# A nanobody against an Ada metal-binding domain

The target was an alphaproteobacterial protein containing the metal-binding domain of the DNA repair protein Ada. The site spanned its N-terminal region, a nearby helical patch and a short strand.

Target sequence: MHLDDDRLYAGLLERDAVLAGAALVCVTSTGIFCRLTCPARKPKRENCRFEPSVEACVAAGFRACKRCHPEGWQAGAQIFSPLAGSGSASASNP

Starting nanobody: QVQLQESGGGSVQAGGSLRLSCVASGSTYIFNVMDWYRQAPGKQRELVAGINDGGTTKYGDFVKGRFTISRDNAKNTVYLQMDSLKPEDTAVYYCAALQLRSRGNASLYWGHGTQVTVSS

Modelled complex:
């Protein structure tokens, strides 16, 4: 059992708010994806696939949970502003 | 290359306090989730505390209010204030930063560890 997956799965079981912006869970047995804080019944570990974005979940063929509405989920900073100047007026594109 | 470096470990008598620091270097970015883990000889690593970029915290059950995790995003640093230390807290303490890789793989970046020794 991988230590990294253990952190995410333990957080899923506990609805760990620290992880709210870290990942989504794709539930392979149901075909839905959820926020880690979703109030619904917790899936078995072997049915969990953790993904970094809504786009990754959708690309993998999962649909949004109707209880936690993960389609509006915002990733927390893994990297805050990796292109800090890219969106600034300094680019001044004509 | 992101590097995590712990400091602040050492020896203290039971009931004492230590403050650990972990500085992330080699990146202009902060991590969403940063954790402290510990590992005593012959035991598995266990989560001590975690904190996210918004300041939400979580503690292992054994902490019982004795430790406080905090972070300073401007310094890319996470701290662990450890009070009321017990001999059972003797371990190597590791800073970790959680990164989710593509296709559902998660990984932790790990520091080198700092020794904490609590004598009775």
């Amino acid at each position: 059992m991988h230590l990294d997956d253990d952190r995410l799965y333990a957080g899923l079981l506990e609805r760990d708010a620290v992880l709210a912006g870290a990942a989504l869970v794709c539930v392979t047995s149901t075909g839905i994806f959820c926020r880690l804080t979703c109030p619904a019944r917790k899936p078995k570990r072997e049915n969990c696939r953790f993904e970094p974005s809504v786009e990754a979940c959708v690309a993998a063929g999962f649909r949004a949970c109707k209880r936690c509405h993960p389609e509006g989920w915002q990733a927390g900073a893994q990297i805050f502003s990796p292109l800090a100047g890219s969106g600034s007026a300094s680019a001044s594109n004509p | 290359q992101v590097q995590l470096q712990e400091s602040g470990g050492g020896s203290v008598q039971a009931g004492g306090s230590l403050r650990l620091s972990c500085v992330a270097s080699g990146s202009t970015y902060i991590f969403n989730v940063m954790d402290w883990y510990r590992q005593a000889p012959g035991k598995q690593r266990e989560l001590v505390a975690g904190i996210n970029d918004g300041g939400t915290t979580k503690y292992g059950d054994f902490v019982k209010g004795r430790f406080t995790i905090s972070r300073d995003n401007a310094k890319n640093t996470v701290y662990l204030q450890m009070d009321s230390l017990k001999p059972e807290d003797t371990a190597v303490y590791y800073c970790a930063a959680l990164q989710l890789r593509s296709r559902g793989n998660a990984s932790l970046y790990w520091g080198h560890g700092t020794q904490v020794t609590v004598s009775s």

All structures and binding effects described here were computed, not measured. Numbering runs sequentially along each chain, without an antibody scheme. Every substitution was made in the nanobody, on the incumbent, meaning the best design so far.

## The three binding loops

With glycine in place of Asp35, tyrosine of Thr57, isoleucine of Leu98 and proline of Ala106, predicted binding was far worse. No reliable pose emerged. Asp35 had formed a salt bridge with target Arg7, which glycine cannot do, though any of the four changes could have contributed.

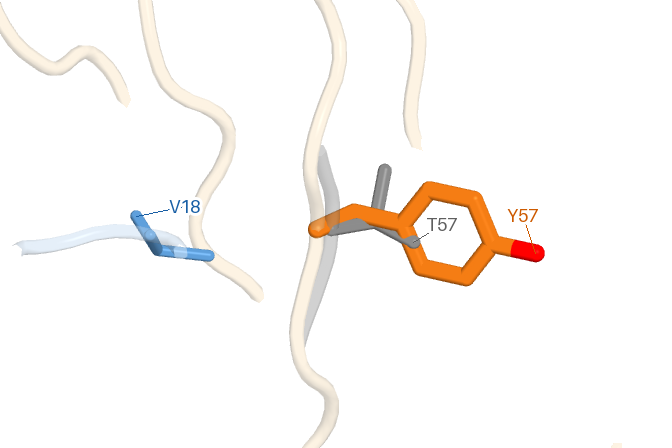
Tyrosine in place of Thr57 near target Val18, with old side chains gray, new ones orange and target residues blue. These views use one predicted model apiece and draw its polar contacts as dashes; only those that persist from model to model count as bonds in the text.

The mutant with phenylalanine in place of Tyr29, glycine of Lys58, proline of Asn105 and threonine of Ser107 was expected to bind far less avidly. Tyr29 had rested on target Ile79 and Lys58 had paired with target Glu14. Without a dependable pose, the cause stayed unclear.

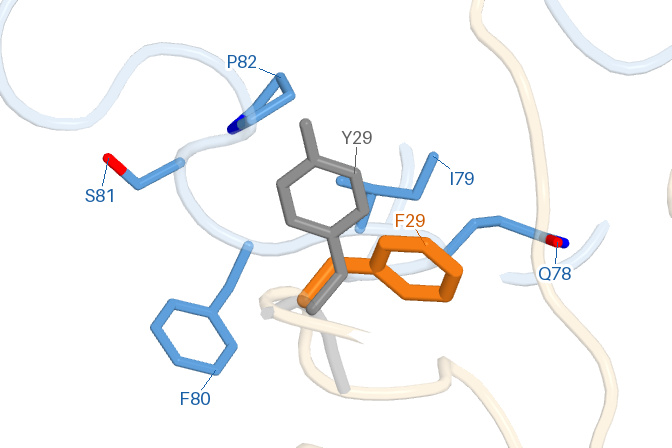
Phenylalanine in place of Tyr29, near target Ile79 and Phe80.

Once leucine replaced Thr28, histidine Arg101, tyrosine Ser107 and serine Leu108, the modelled interaction weakened. Backbone hydrogen bonds from positions 107 and 108 to target Asp4 vanished, and the small serine lost leucine's contact with target Leu3. The pose shifted, pulling the binder's Leu100 off target Ala23, Phe50 and Glu51.

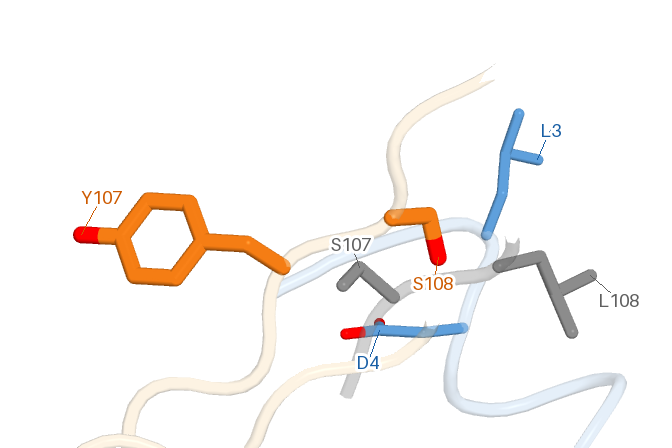
Serine in place of Leu108 and tyrosine of Ser107, near target Leu3 and Asp4.

Carrying aspartate in place of Asn32, glycine of Arg103 and tyrosine of Gly104, the binder was severely impaired in predicted binding. It found no convincing pose. Asn32 had hydrogen-bonded to the backbone of target Gly21, and Gly104's backbone to target Phe50 and Glu51, a close approach that a bulky ring might obstruct.

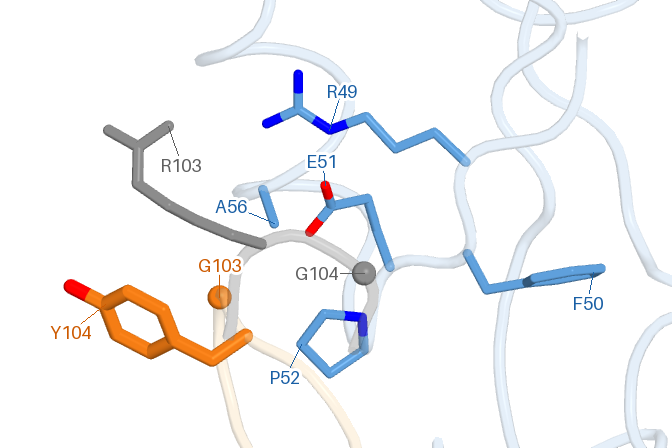
Tyrosine in place of Gly104 and glycine of Arg103, near target Phe50 and Glu51.

The variant with asparagine in place of Asp35, aspartate of Asn52, serine of Arg103 and phenylalanine of Leu108 was predicted to be much less able to bind. Its placement was uncertain. Asparagine lacks the charge for the bridge to target Arg7, while aspartate cannot donate hydrogen bonds as Asn52 could to the backbone of target Ala17 and Val18.

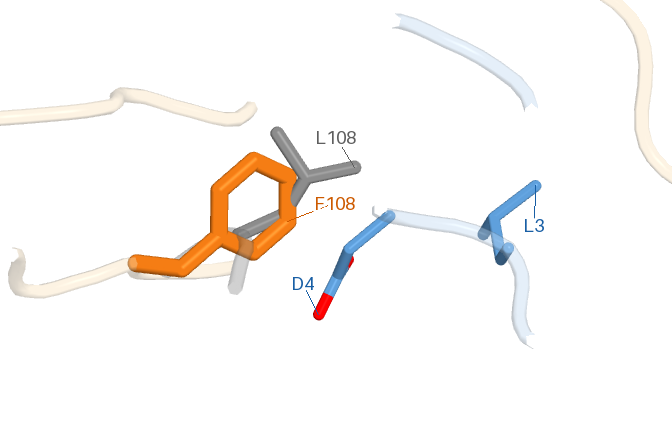
Phenylalanine in place of Leu108, near target Leu3 and Asp4.

For arginine in place of Tyr29, tyrosine of Asn52 and arginine of Gly104, computed affinity fell steeply. No trustworthy pose remained. Positions 52 and 104 had both lain against target backbone, where larger side chains may not have fitted.

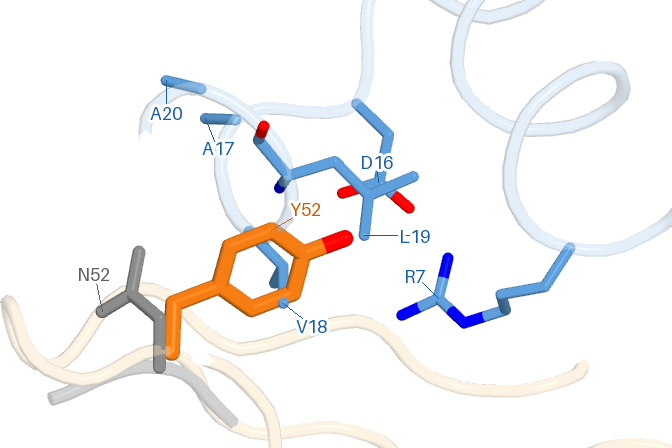
Tyrosine in place of Asn52, near target Ala17 and Val18.

## The hydrophobic contacts and their neighbours

With leucine in place of Val33, valine of Ile51 and phenylalanine of Leu100, predicted binding was much poorer. The complex was not reliably modelled. Val33 had nestled against target Val18 and Leu19, and Leu100 against target Ala23 and Phe50 through Pro52. Both substitutions added bulk, so size may have mattered as well as hydrophobicity.

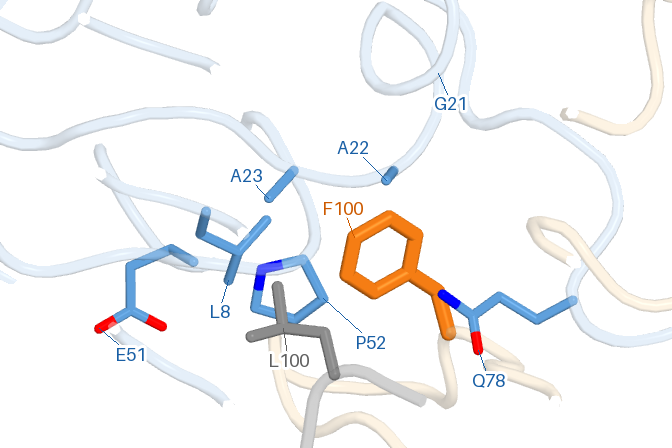
Phenylalanine in place of Leu100, near target Ala23, Glu51 and Pro52.

The mutant with glycine in place of Asp35, leucine of Ile51, glutamine of Asp53 and isoleucine of Leu98 was expected to bind far more weakly, and had no settled pose. It repeated two of the first mutant's changes, removing the partner of target Arg7 and reshaping the side chain that had touched target Leu8.

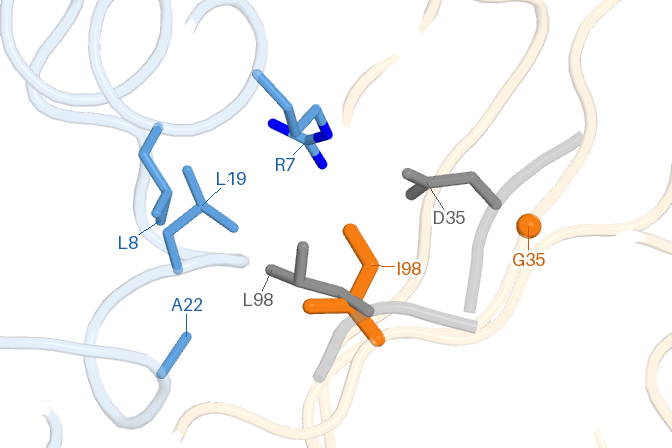
Isoleucine in place of Leu98 and glycine of Asp35, near target Arg7 and Leu8.

Once leucine replaced both Asn32 and Asp35, valine Gly50 and arginine Ala106, the modelled interaction weakened drastically. No credible pose appeared. The leucines could supply neither the hydrogen bond to target Gly21 nor the salt bridge to target Arg7.

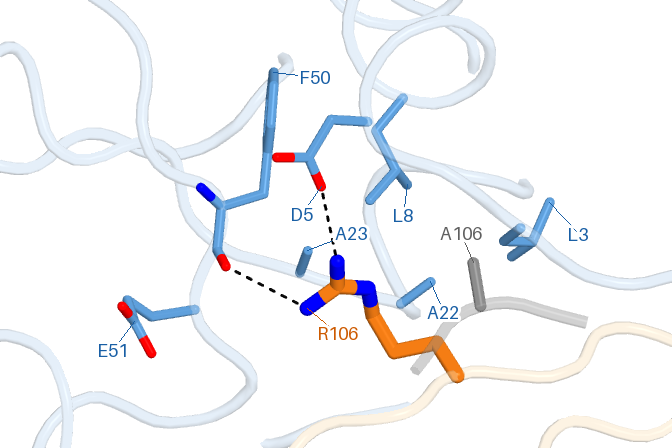
Arginine in place of Ala106, near target Leu3 and Asp5.

## CDR3 along the target's strand and N-terminus

Carrying glycine in place of Lys58, proline of Ser102 and glutamate of Leu108, the binder improved in predicted binding and became the incumbent. In a shifted pose, Pro102 met target Pro52 and Ala56, where serine had made no steady contact. Glu108 hydrogen-bonded to the backbone of target Leu3 and Asp4, despite the latter's like charge. These gains apparently outweighed losing Lys58's salt bridge.

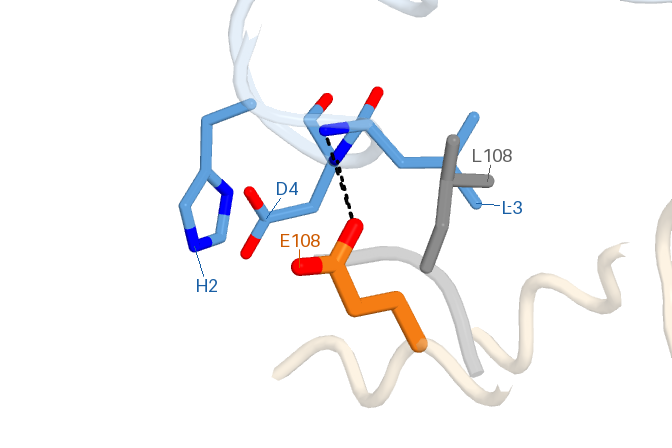
Glutamate in place of Leu108, near target His2, Leu3 and Asp4.

The variant with isoleucine in place of Val33 and arginine of Gly104 was predicted to be far less able to bind. Its pose was unresolved. Val33 had touched target Val18, and Gly104's backbone had bonded to target Glu51. Crowding at either spot was plausible.

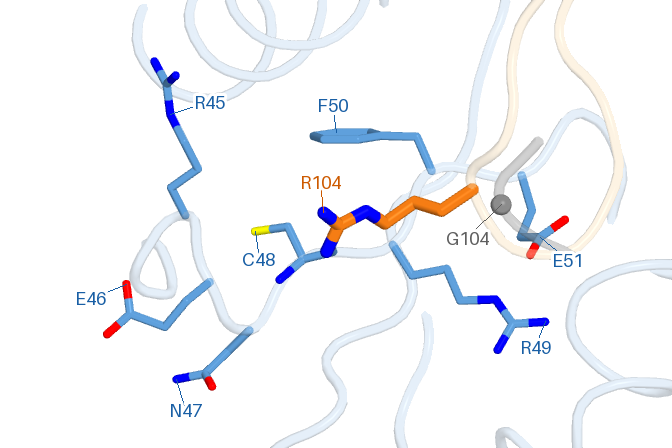
Arginine in place of Gly104, near target Arg49, Phe50 and Glu51.

For leucine in place of Gly55, histidine of Arg103, threonine of Ser107 and asparagine of Glu108, computed affinity rose, and all four were carried forward. His103 kept the backbone hydrogen bond to target Glu51, while the other three made no lasting contact. Removing a negative charge beside target Asp4 may have helped, but no new contact explained the gain.

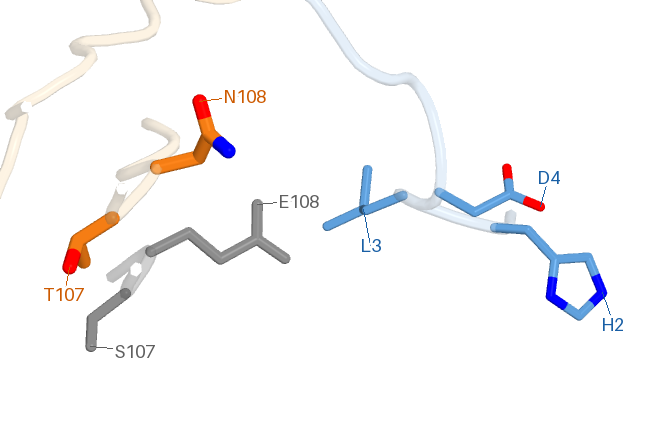
Asparagine in place of Glu108 and threonine of Ser107, near target His2, Leu3 and Asp4.

## Charged and polar contacts across the site

With arginine in place of Asp35, isoleucine of Thr56 and glutamate of Gly104, predicted binding was far worse. No pose could be trusted. Thr56 had touched target Ala17. The other two changes risked repulsion, putting a positive charge where target Arg7 had bound and a negative one near target Glu51.

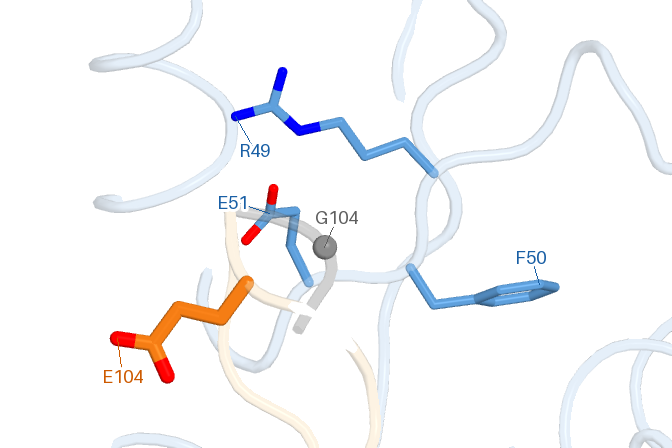
Glutamate in place of Gly104, near target Phe50 and Glu51.

The mutant with tyrosine in place of Asp35 and serine of Asp53 was expected to bind much less avidly. The pose moved, and Tyr35 only grazed target Arg7 and Leu19. Since Asp53 had held no steady contact in the incumbent, the lost salt bridge was the likelier cause.

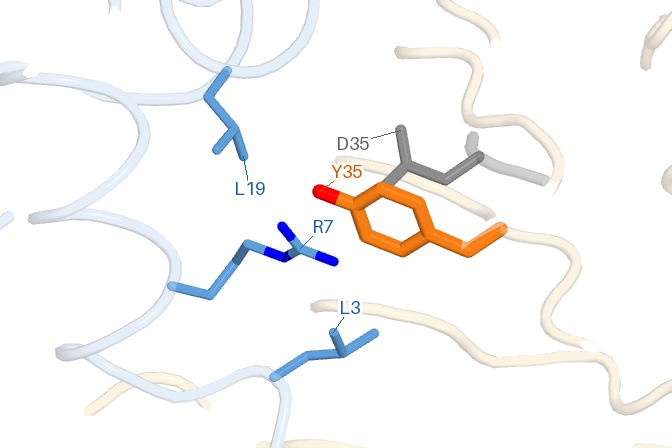
Tyrosine in place of Asp35, near target Arg7 and Leu19.

Once serine replaced Gly50 and arginine Asn105, the modelled interaction strengthened, giving a new incumbent. Ser50's small hydroxyl side chain hydrogen-bonded to target Arg7, and the residue packed against target Val18. Unlike the asparagine, Arg105 lay along target Leu3, Asp4 and Asp5 and bonded to Leu3's backbone; its charge plausibly suited this acidic stretch. As the pose adjusted, the binder's His103 gained a further hydrogen bond to target Glu51.

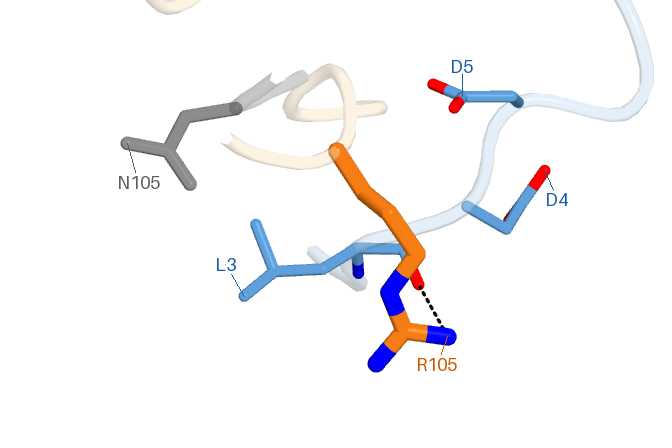
Arginine in place of Asn105, near target Leu3, Asp4 and Asp5.

Carrying isoleucine in place of Asp53, alanine of Thr57, glycine of His103 and glutamate of Asn108, the binder was impaired in predicted binding. Gly103 kept only the backbone bond to target Glu51, losing histidine's packing on target Ala56 and Ala60. Asn108 had by then formed hydrogen bonds to the backbone of target His2 and Asp4. Glutamate traded these for a salt bridge with target Arg7 and like-charge proximity to Asp4.

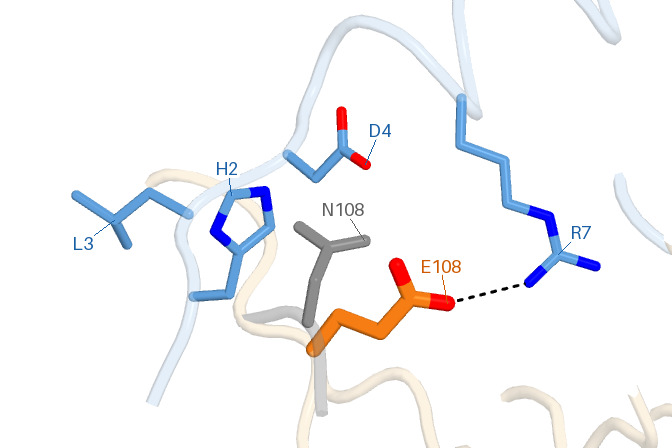
Glutamate in place of Asn108, near target Asp4 and Arg7.

The variant with aspartate in place of Asn52, threonine of Gly54, arginine of Thr57 and methionine of Arg105 was predicted to be far less able to bind. It lacked a reliable pose. The side chains that had served as hydrogen-bond donors at positions 52 and 105, facing target Val18 and Leu3, were both gone.

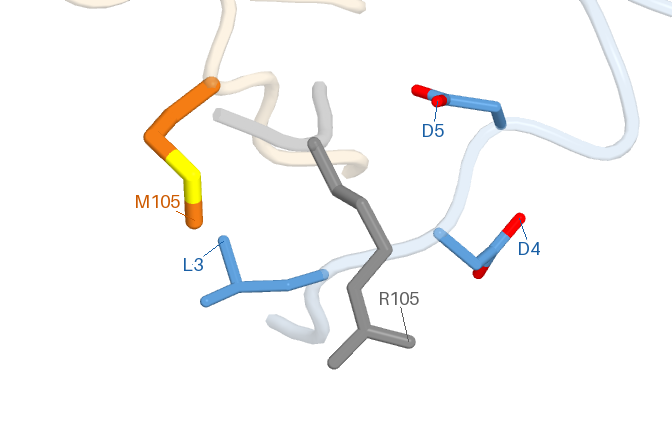
Methionine in place of Arg105, near target Leu3, Asp4 and Asp5.

## What this target wants

The best design carried Ser50, Leu55, Gly58, Pro102, His103, Arg105, Thr107 and Asn108. It was predicted to bind far better than the starting nanobody, with a confidently modelled interface.

Final sequence: QVQLQESGGGSVQAGGSLRLSCVASGSTYIFNVMDWYRQAPGKQRELVASINDGLTTGYGDFVKGRFTISRDNAKNTVYLQMDSLKPEDTAVYYCAALQLRPHGRATNYWGHGTQVTVSS

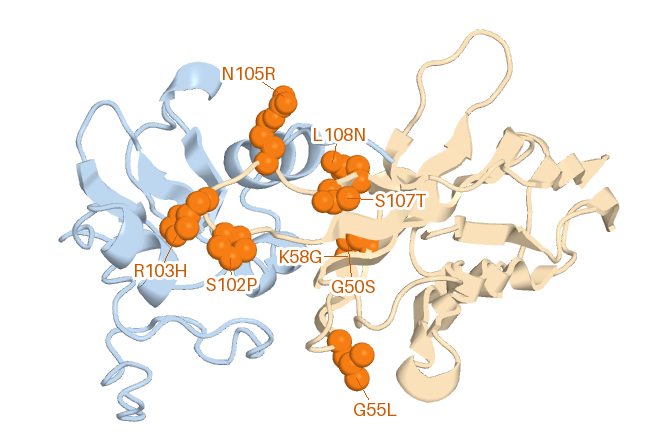
The final complex, with the target pale blue, the binder pale orange and substituted side chains as orange spheres.

The predictions favored surrounding target Arg7 with an acid at binder position 35 and hydrogen-bonding partners at Tyr37 and Ser50. They favored Val33, Asn52 and Thr56 around target Val18, and aliphatic side chains at Leu98 and Leu100 against target Leu8.

In CDR3, they favored compact Pro102 against target Pro52, and His103 for both hydrogen bonding to target Glu51 and packing on the neighbouring helix. The target's acidic N-terminal region suited a long, basic Arg105 and a neutral, polar Asn108, with binder residues 106 to 109 running alongside it.

The models argued against replacing Asp35, Asn52 or Gly104, or enlarging Val33 or Leu100: every mutant that did so fared far worse. Because substitutions always came in groups, these remain inferences rather than isolated effects.